# An antibody Fv against a Chromobacterium DUF4115 protein

A phenylalanine in a glycine-rich loop was the most distinctive residue of this site, its only aromatic side chain. It belonged to a DUF4115 domain-containing protein from Chromobacterium, of which the sequence here may be a single domain.

Target: MDIGEGSAQILVKRDAGMVGSACDTRIYVNGKLRALLGAGEVVRLRSNPGSVVIGAEPNGAFCGGNLKEVAGVAGAEQEARFRVLIDQSASMSVVQTATD

Starting Fv: VH: QITLKESGPTLVKPTQTLTLTCSFSGFSLTTTGVMVGWIRQPPGKALEWLALINYNDAKLHTTSLKTRLTISKDTSKNQVVLTMTNMDPVDTATYYCARDYDSLDESDDDRNIWGQGTTVTVSS VL: ELVLTQPPSVSAAPGQKVTISCSGSSSKVEDSKFSWYQQLPGTAPKLLIYDDNKRDSGIPDRFSGSKSGTSATLGITGLQTGDEADYYCGTFDGSGQEVVFGGGTELTVL

Computed backbone of the complex, before any changes:
């Protein structure tokens, strides 16, 4: 089930790595908190078509970390896809991708 | 009402394995976003985080003790268990379990609730 | 390895204000957020502040948090004798994948 309103479909996937695996990631769409995403999890969201900002932020009092954001485009006809990545340095980032 | 209570032995000999149980009520470890962690505090000293486990069975352990710690859960019993091998007198401390939770609802929620702690003494 | 340094003690009179600092040993803490905990004598810790500046449920607004660079600050105004406690900062060290606490600060209200 998609979460939120609007005709544009958004998919956000978090990498299934072991780094930070017990800490959920808060997922924001245009600054509004819409989901919590664990390692390897996927969520489908809705927004208005056009420019979108997807944010990711580690969750919880134990796990807090800074918000990371990416600008992207969400169209009415095709699902916009984003990935939450954690590199070998434990740095988190969010990117728009063509594939999941 | 959310409560957590630590239980286990209060006296352990050096080299033995300590097993502590966190029994909780008022929440479920099947709820998305819920984590339970273990923290210890040696007498008169600072807090030291040990491990945590979340609703998806993902785990983290403090690096310095990673080879000595095991954390697990039994969601049907509302319990989290910490096992620590090769106990030493420096491991004498009060051991706490705590719930950390963040919901999507932006209303005021208690994010972090601690048990009262249990004191474990490691002595010959 | 990340170390969070707090002053060992602070004091102020009832009704006054006090701040407690928490300094990270690594620039990596610029990418993390701080929590603050109160530990009253003989009790378990209690969360006051998370995400640098957000109060947990039921925490009065005379408790505040802020962060600048690698340092976090807990502010307490209108000090009461009931505020005498140990205060700990905490954060998540992303590189070590672990929670780190500061050494604690003993607040005396005199």
């Amino acid at each position: 089930m998609d979460i939120g309103e609007g005709s544009a479909q958004i998919l956000v996937k978090r990498d299934a790595g072991m780094v930070g695996s017990a800490c959920d990631t808060r997922i924001y769409v245009n600054g509004k908190l819409r989901a919590l995403l664990g390692a390897g999890e996927v969520v489908r969201l809705r927004s208005n078509p056009g420019s979108v900002v997807i944010g990711a932020e580690p969750n919880g009092a134990f796990c807090g970390g800074n918000l990371k954001e990416v600008a992207g485009v969400a169209g009415a006809e095709q699902e916009a896809r984003f990935r939450v990545l954690i590199d070998q340095s434990a740095s988190m980032s969010v990117v728009q991708t063509a594939t999941d | 009402q959310i409560t957590l209570k630590e239980s286990g032995p209060t006296l352990v000999k050096p080299t033995q394995t300590l097993t502590l149980t966190c029994s909780f009520s008022g929440f479920s470890l099947t709820t998305t976003g819920v984590m339970v962690g273990w923290i210890r505090q040696p007498p008169g000293k600072a807090l030291e985080w040990l491990a945590l486990i979340n609703y998806n069975d993902a785990k983290l352990h403090t690096t310095s003790l990673k080879t000595r710690l095991t954390i697990s859960k039994d969601t049907s019993k509302n319990q989290v268990v910490l096992t620590m091998t090769n106990m030493d007198p420096v491991d004498t401390a009060t051991y706490y379990c705590a719930r950390d939770y963040d919901s999507l609802d932006e209303s005021d929620d208690d994010r972090n609730i601690w048990g009262q702690g249990t004191t474990v003494t490691v002595s010959s | 390895e990340l170390v969070l340094t707090q002053p060992p003690s602070v004091s102020a009179a009832p009704g006054q204000k006090v701040t407690i600092s928490c300094s990270g040993s690594s620039s990596k803490v610029e990418d993390s957020k701080f929590s603050w905990y109160q530990q009253l004598p003989g009790t378990a810790p209690k969360l006051l502040i998370y995400d640098d500046n957000k109060r947990d449920s039921g925490i009065p607004d005379r408790f505040s948090g802020s962060k600048s660079g690698t340092s976090a600050t807990l502010g307490i105004t209108g000090l009461q004798t009931g505020d005498e406690a140990d205060y700990y900062c905490g954060t998540f060290d992303g590189s070590g994948q672990e929670v780190v606490f500061g050494g604690g600060t003993e607040l005396t209200v005199l």

All structures and all shifts in binding were computed, and none was checked by experiment. Numbering runs sequentially along each chain and follows no antibody scheme. Binder residues are marked VH or VL, and unmarked ones, such as that phenylalanine, F62, are the target's. Each trial was built on the best design so far, the incumbent, and compared with it.

## The F62 loop and its flanks

Trial 1 made the swaps VH D100P and VL Y50F, and the complex was predicted to be far less stable. In CDR-H3, VH D100 had lain against G60, A61 and F62, hydrogen bonding to the backbone of the latter two, while framework VL Y50 rested on A61. The variant could not be placed reliably on the target. Proline lacks the carboxylate and restricts the backbone, making it the likelier culprit, although the swaps were not separated.

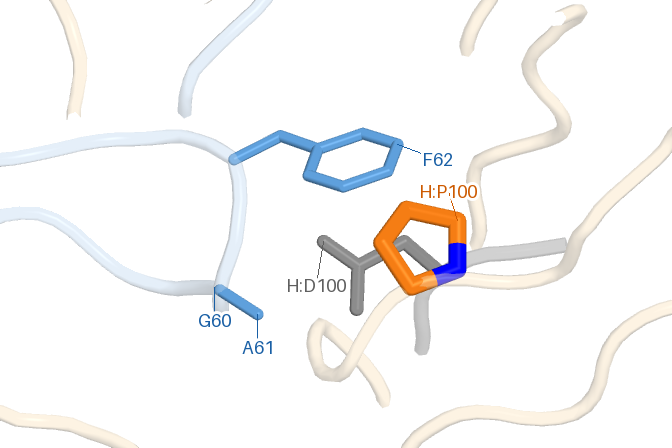
VH D100P beside G60, A61 and F62, with the old side chain gray, the new one orange and target residues blue. In every panel, a dashed line is a polar contact in that particular model; some don't hold up in repeat predictions, and the text doesn't count them.

Trial 2 paired VH K59F with VL V99W, and the computed effect on binding was negative. VH position 59, in CDR-H2, only grazed the target either way. In CDR-L3, tryptophan extended the valine's contact with F62 to A61 and C63, but backbone hydrogen bonds were lost between F62 and VH D100 and between A61 and VL S35. The large ring may have nudged the loop away from its polar partners.

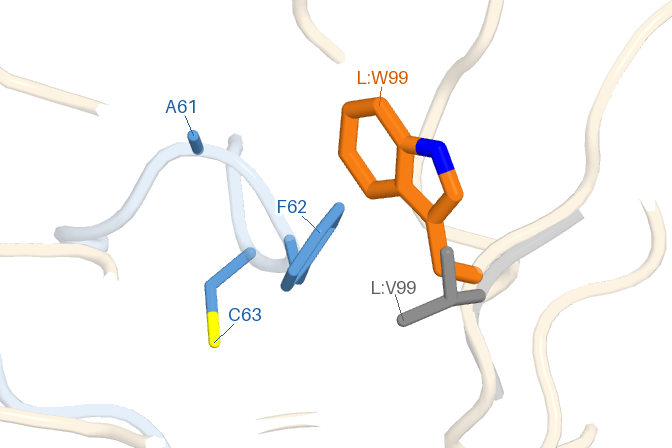
VL V99W with target A61, F62 and C63.

Trial 3 introduced VH L60R and VL D31S, and predicted affinity worsened greatly. VH L60 had covered A22, while VL D31 in CDR-L1 had hydrogen bonded to N66 and formed a salt bridge with K68. No trustworthy complex emerged. Either placing a charge against alanine or removing the acid could have been responsible.

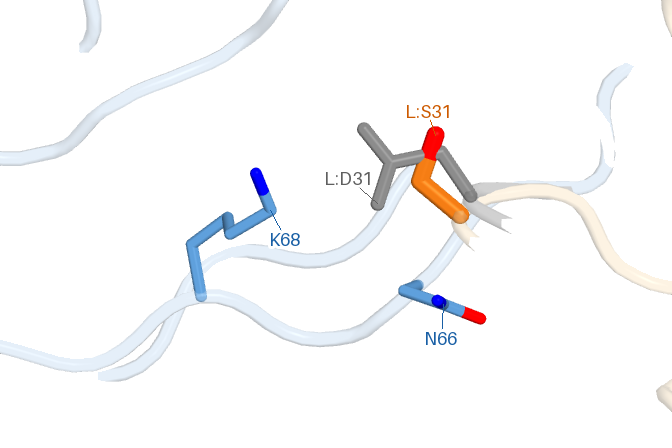
VL D31S with target N66 and K68.

Trial 4 applied VH A58G and VL G94Q, and binding was expected to strengthen. Losing the methyl in CDR-H2 lightened contact with S21 and A22, and the new CDR-L3 glutamine merely brushed G64 and A90. Elsewhere, VH L52 reached F62 and VH L104 reached M1. The fit may have shifted, but local contacts did not explain the gain. This design became the incumbent.

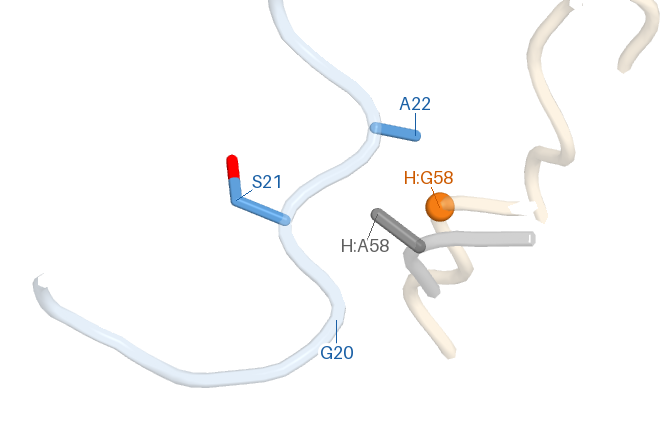
VH A58G with target G20, S21 and A22.

In trial 5, the Fv bearing VH N112G was modelled as binding less tightly than the incumbent. This CDR-H3 asparagine had only skimmed A61 and F62, and glycine made no consistent contact. VL F92 gained contact with F62, but VH A98 lost it, and VH Y55 lost a hydrogen bond to E41. The asparagine perhaps helped hold CDR-H3 in shape.

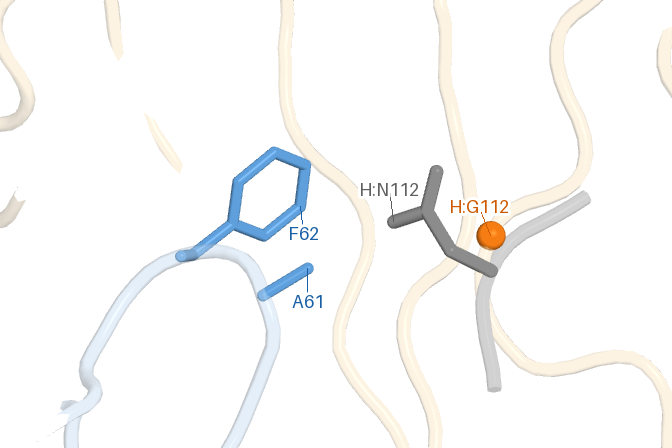
VH N112G with target A61 and F62.

With VL E30T and VL V99L, the trial 6 design was predicted to bind about equally well. VL position 30 bonded to N66 through its main chain, which threonine could also supply. Leucine met F62 as valine had, suggesting room for a modestly larger aliphatic group. Neither swap was kept.

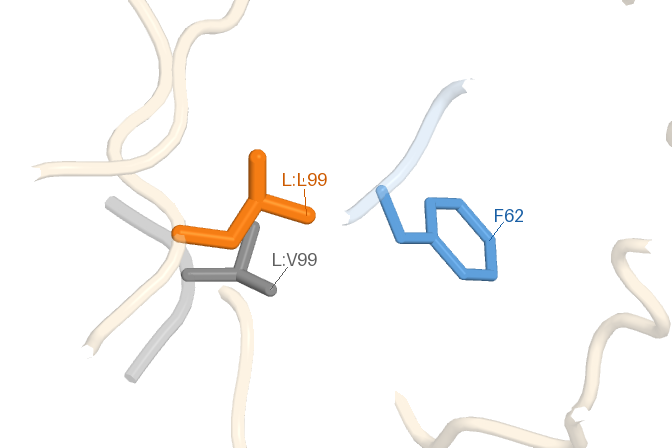
VL V99L with target F62.

## Around D24, R26 and P58

Trial 7 made VH M35K alone, and the complex was predicted to be more stable. The CDR-H1 methionine had leaned on C63. Lysine preserved that contact and added a salt bridge to D24, although VH N56 lost its hydrogen bond to E41. A long hydrocarbon stem ending in a positive charge seemed well suited to a spot between a cysteine and an acid. The swap was carried forward.

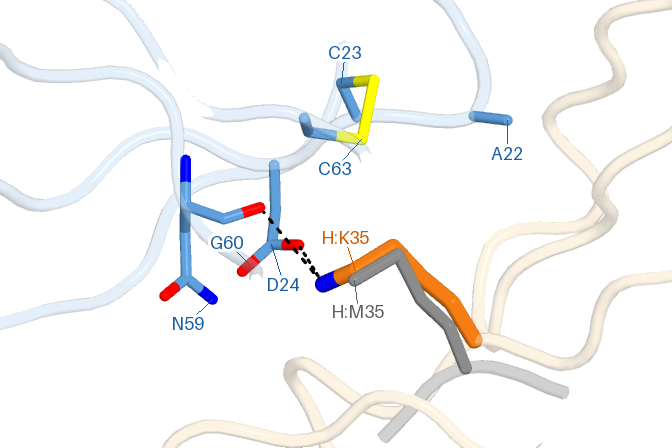
VH M35K among target residues including D24, N59 and C63.

Trial 8 combined VH D102N with VL Q94W, and the computed effect on binding was positive. In CDR-H3, asparagine gave up the salt bridge to R26 and bonded to N59 through its own backbone. Where glutamine had hovered, tryptophan settled against P58 and hydrogen bonded to the G64 backbone, as VL S32 now did too. Aromatic rings pair well with proline, a plausible source of the gain, though neither swap was tested alone. Both entered the incumbent.

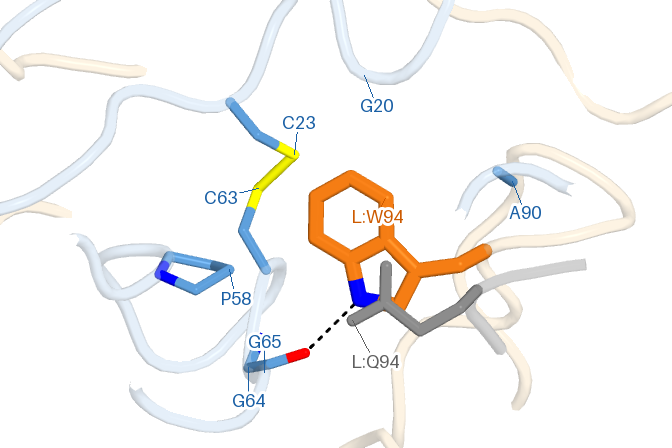
VL Q94W among target residues including P58, G64 and A90.

Trial 9 introduced VH Y101R and VH N102R, and predicted affinity was roughly maintained. VH position 101 lost a faint contact with L36, while VH position 102 kept its main-chain bond to N59. Neither side chain appeared to contribute much here, and the incumbent stayed.

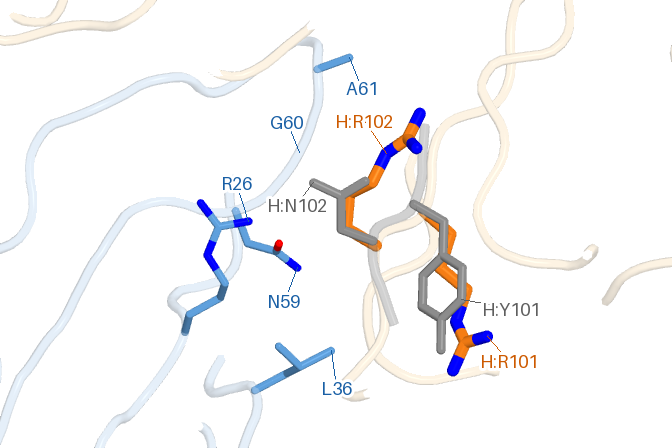
VH Y101R and VH N102R near target R26, L36 and N59.

## The S21 to D24 stretch and G64

When trial 10 applied VH K59A, binding was expected to remain about the same. The lysine's backbone bond to S21 gave way to glancing contact with S21 and A22, and VL W94 picked up G20. The long side chain seemed dispensable, but the swap was not adopted.

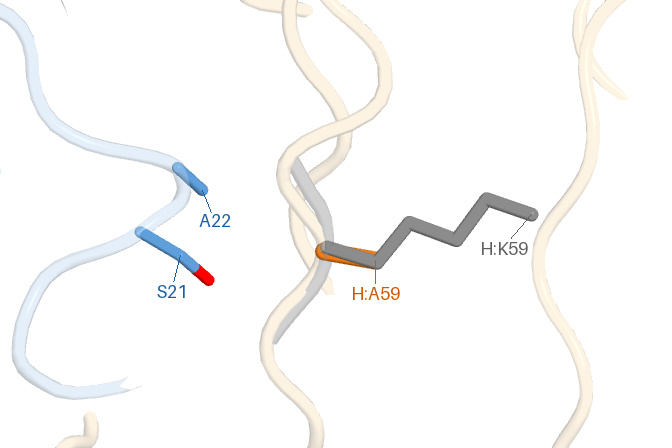
VH K59A with target S21 and A22.

In trial 11, the Fv bearing VH K35Q and VL W94G was modelled as binding less tightly than the incumbent. Glutamine found the A22 backbone but surrendered the D24 salt bridge, a bond to the N59 backbone and the packing against C63. Glycine gave up the tryptophan's hold on P58 and G64. Both losses probably mattered, in unknown proportion.

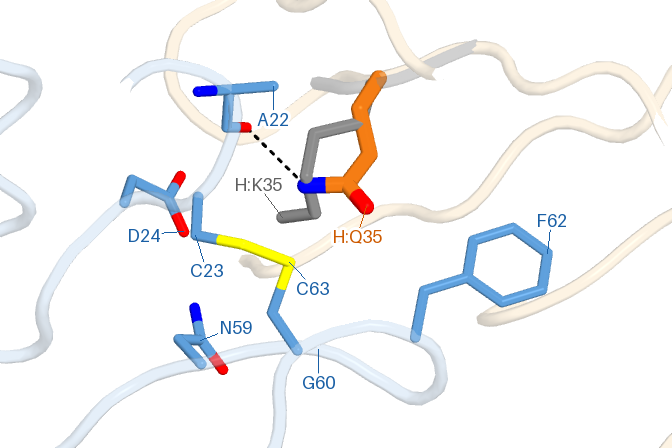
VH K35Q among target residues including A22, D24 and C63.

With VH K35V and VL S32N, the trial 12 design was predicted to bind far worse. Valine, short and uncharged, lost the lysine's partners and scarcely reached A22. The CDR-L1 asparagine failed to reproduce serine's bond to the G64 backbone, and VH N54 lost its bond to the A22 backbone. This again fitted a preference for lysine at VH position 35, though the VL swap may have shared the blame.

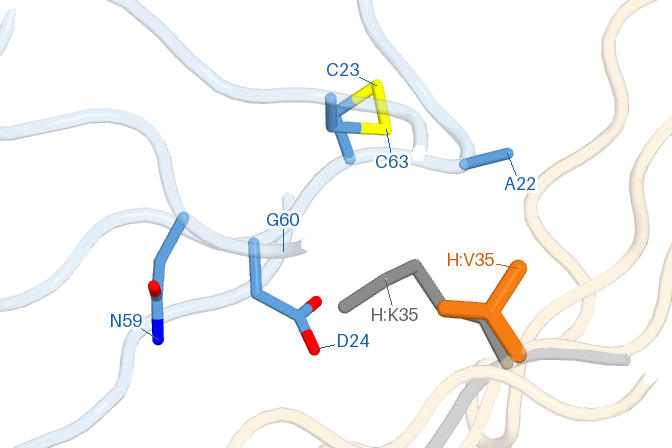
VH K35V among target residues including A22, D24 and N59.

## The E41 edge and neighbouring loops

Trial 13 made VH N56H and VH D100F, and the complex was predicted to be far less stable. In CDR-H2, histidine traded a bond to the A39 backbone for bonding and packing with E41. Phenylalanine still touched F62 but could not make the aspartate's bonds to the A61 and F62 backbone, and VH A98 and VH N112 lost their packing on that loop. As in trial 1, suspicion fell on removing the aspartate, without proof.

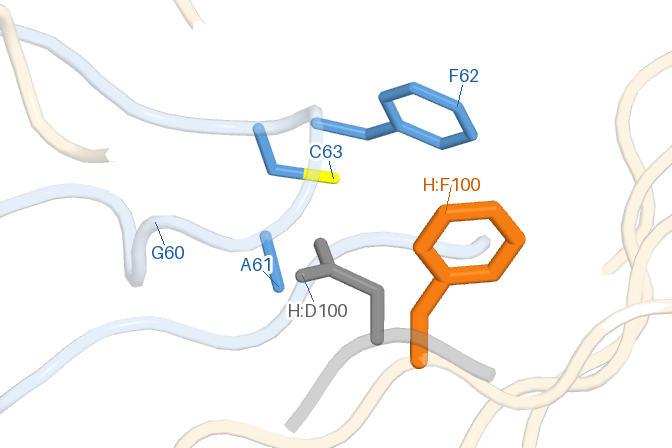
VH D100F with target G60, A61, F62 and C63.

Trial 14 paired VH N54E with VH Y55Q, and the computed effect on binding was strongly negative. The CDR-H2 asparagine had bonded to the backbone of S21 and A22. Glutamate lost those bonds and brought a negative charge close to D24, a likely repulsion. Next door, glutamine gave up the tyrosine's bonds to E41 and the G38 backbone, retaining only a light touch on E41.

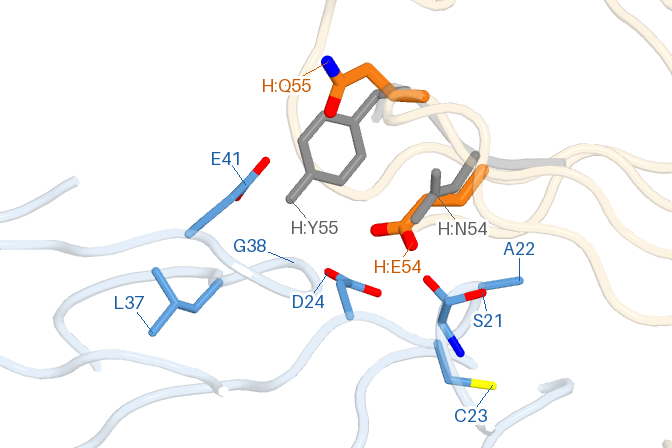
VH N54E and VH Y55Q near target S21, A22, D24, G38 and E41.

Trial 15 introduced VH Y55H alone, and predicted affinity was about unchanged. Histidine lost the G38 bond but still lay against E41 and hydrogen bonded to it. A ring with a polar group apparently sufficed, and the incumbent remained.

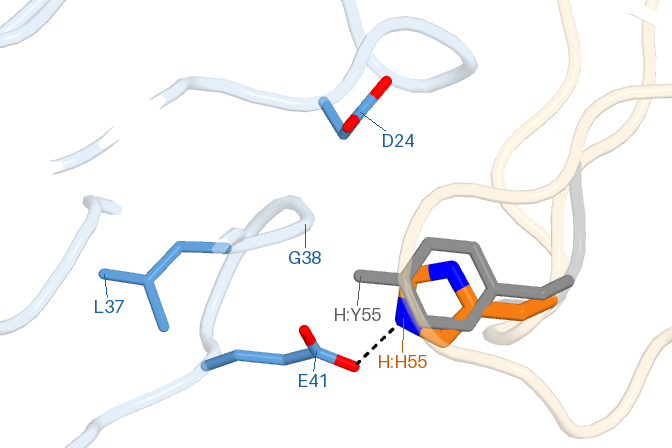
VH Y55H with target D24, L37, G38 and E41.

## The interface as a whole

The best design came from trial 8 and was predicted to bind far better than the start. It carried VH M35K, VH A58G, VH D102N and VL G94W, the last reached by way of glutamine.

Final Fv: VH: QITLKESGPTLVKPTQTLTLTCSFSGFSLTTTGVKVGWIRQPPGKALEWLALINYNDGKLHTTSLKTRLTISKDTSKNQVVLTMTNMDPVDTATYYCARDYNSLDESDDDRNIWGQGTTVTVSS VL: ELVLTQPPSVSAAPGQKVTISCSGSSSKVEDSKFSWYQQLPGTAPKLLIYDDNKRDSGIPDRFSGSKSGTSATLGITGLQTGDEADYYCGTFDWSGQEVVFGGGTELTVL

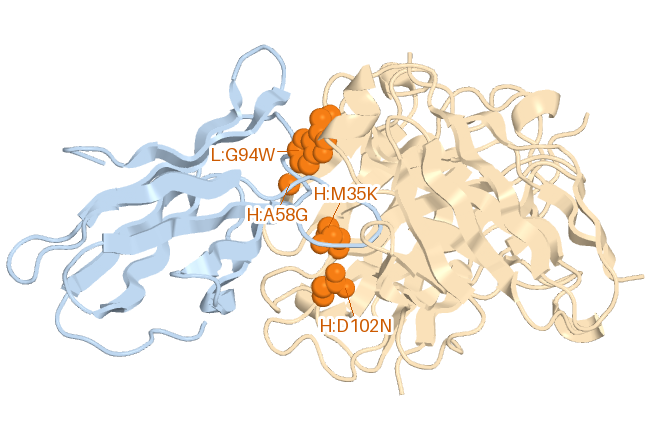
The final complex, with the target pale blue, the binder pale orange and side chains that differ from the start as orange spheres.

The predictions favored a binder that surrounded F62 while hydrogen bonding to its loop's backbone. That meant aspartate at VH 100, serines at VL 32 and VL 35, and a modest aliphatic residue, valine or leucine, at VL 99. The clearest single gain was lysine at VH 35, spanning C63 and D24. Paired swaps also pointed to tryptophan at VL 94 against P58 and asparagine at VH 54 along S21 and A22. Tyrosine or histidine served at VH 55 beside E41, while VH 59, VH 101 and VH 102 tolerated some change.

The predictions disfavored glycine at VH 112, despite its light contact. With less certainty, because the swaps came in pairs, they argued against replacing VH D100, putting tryptophan at VL 99, bringing an acid near D24, or giving up VH L60 and VL D31 together. Added bulk was favored where hydrogen bonds to the target's backbone survived alongside it.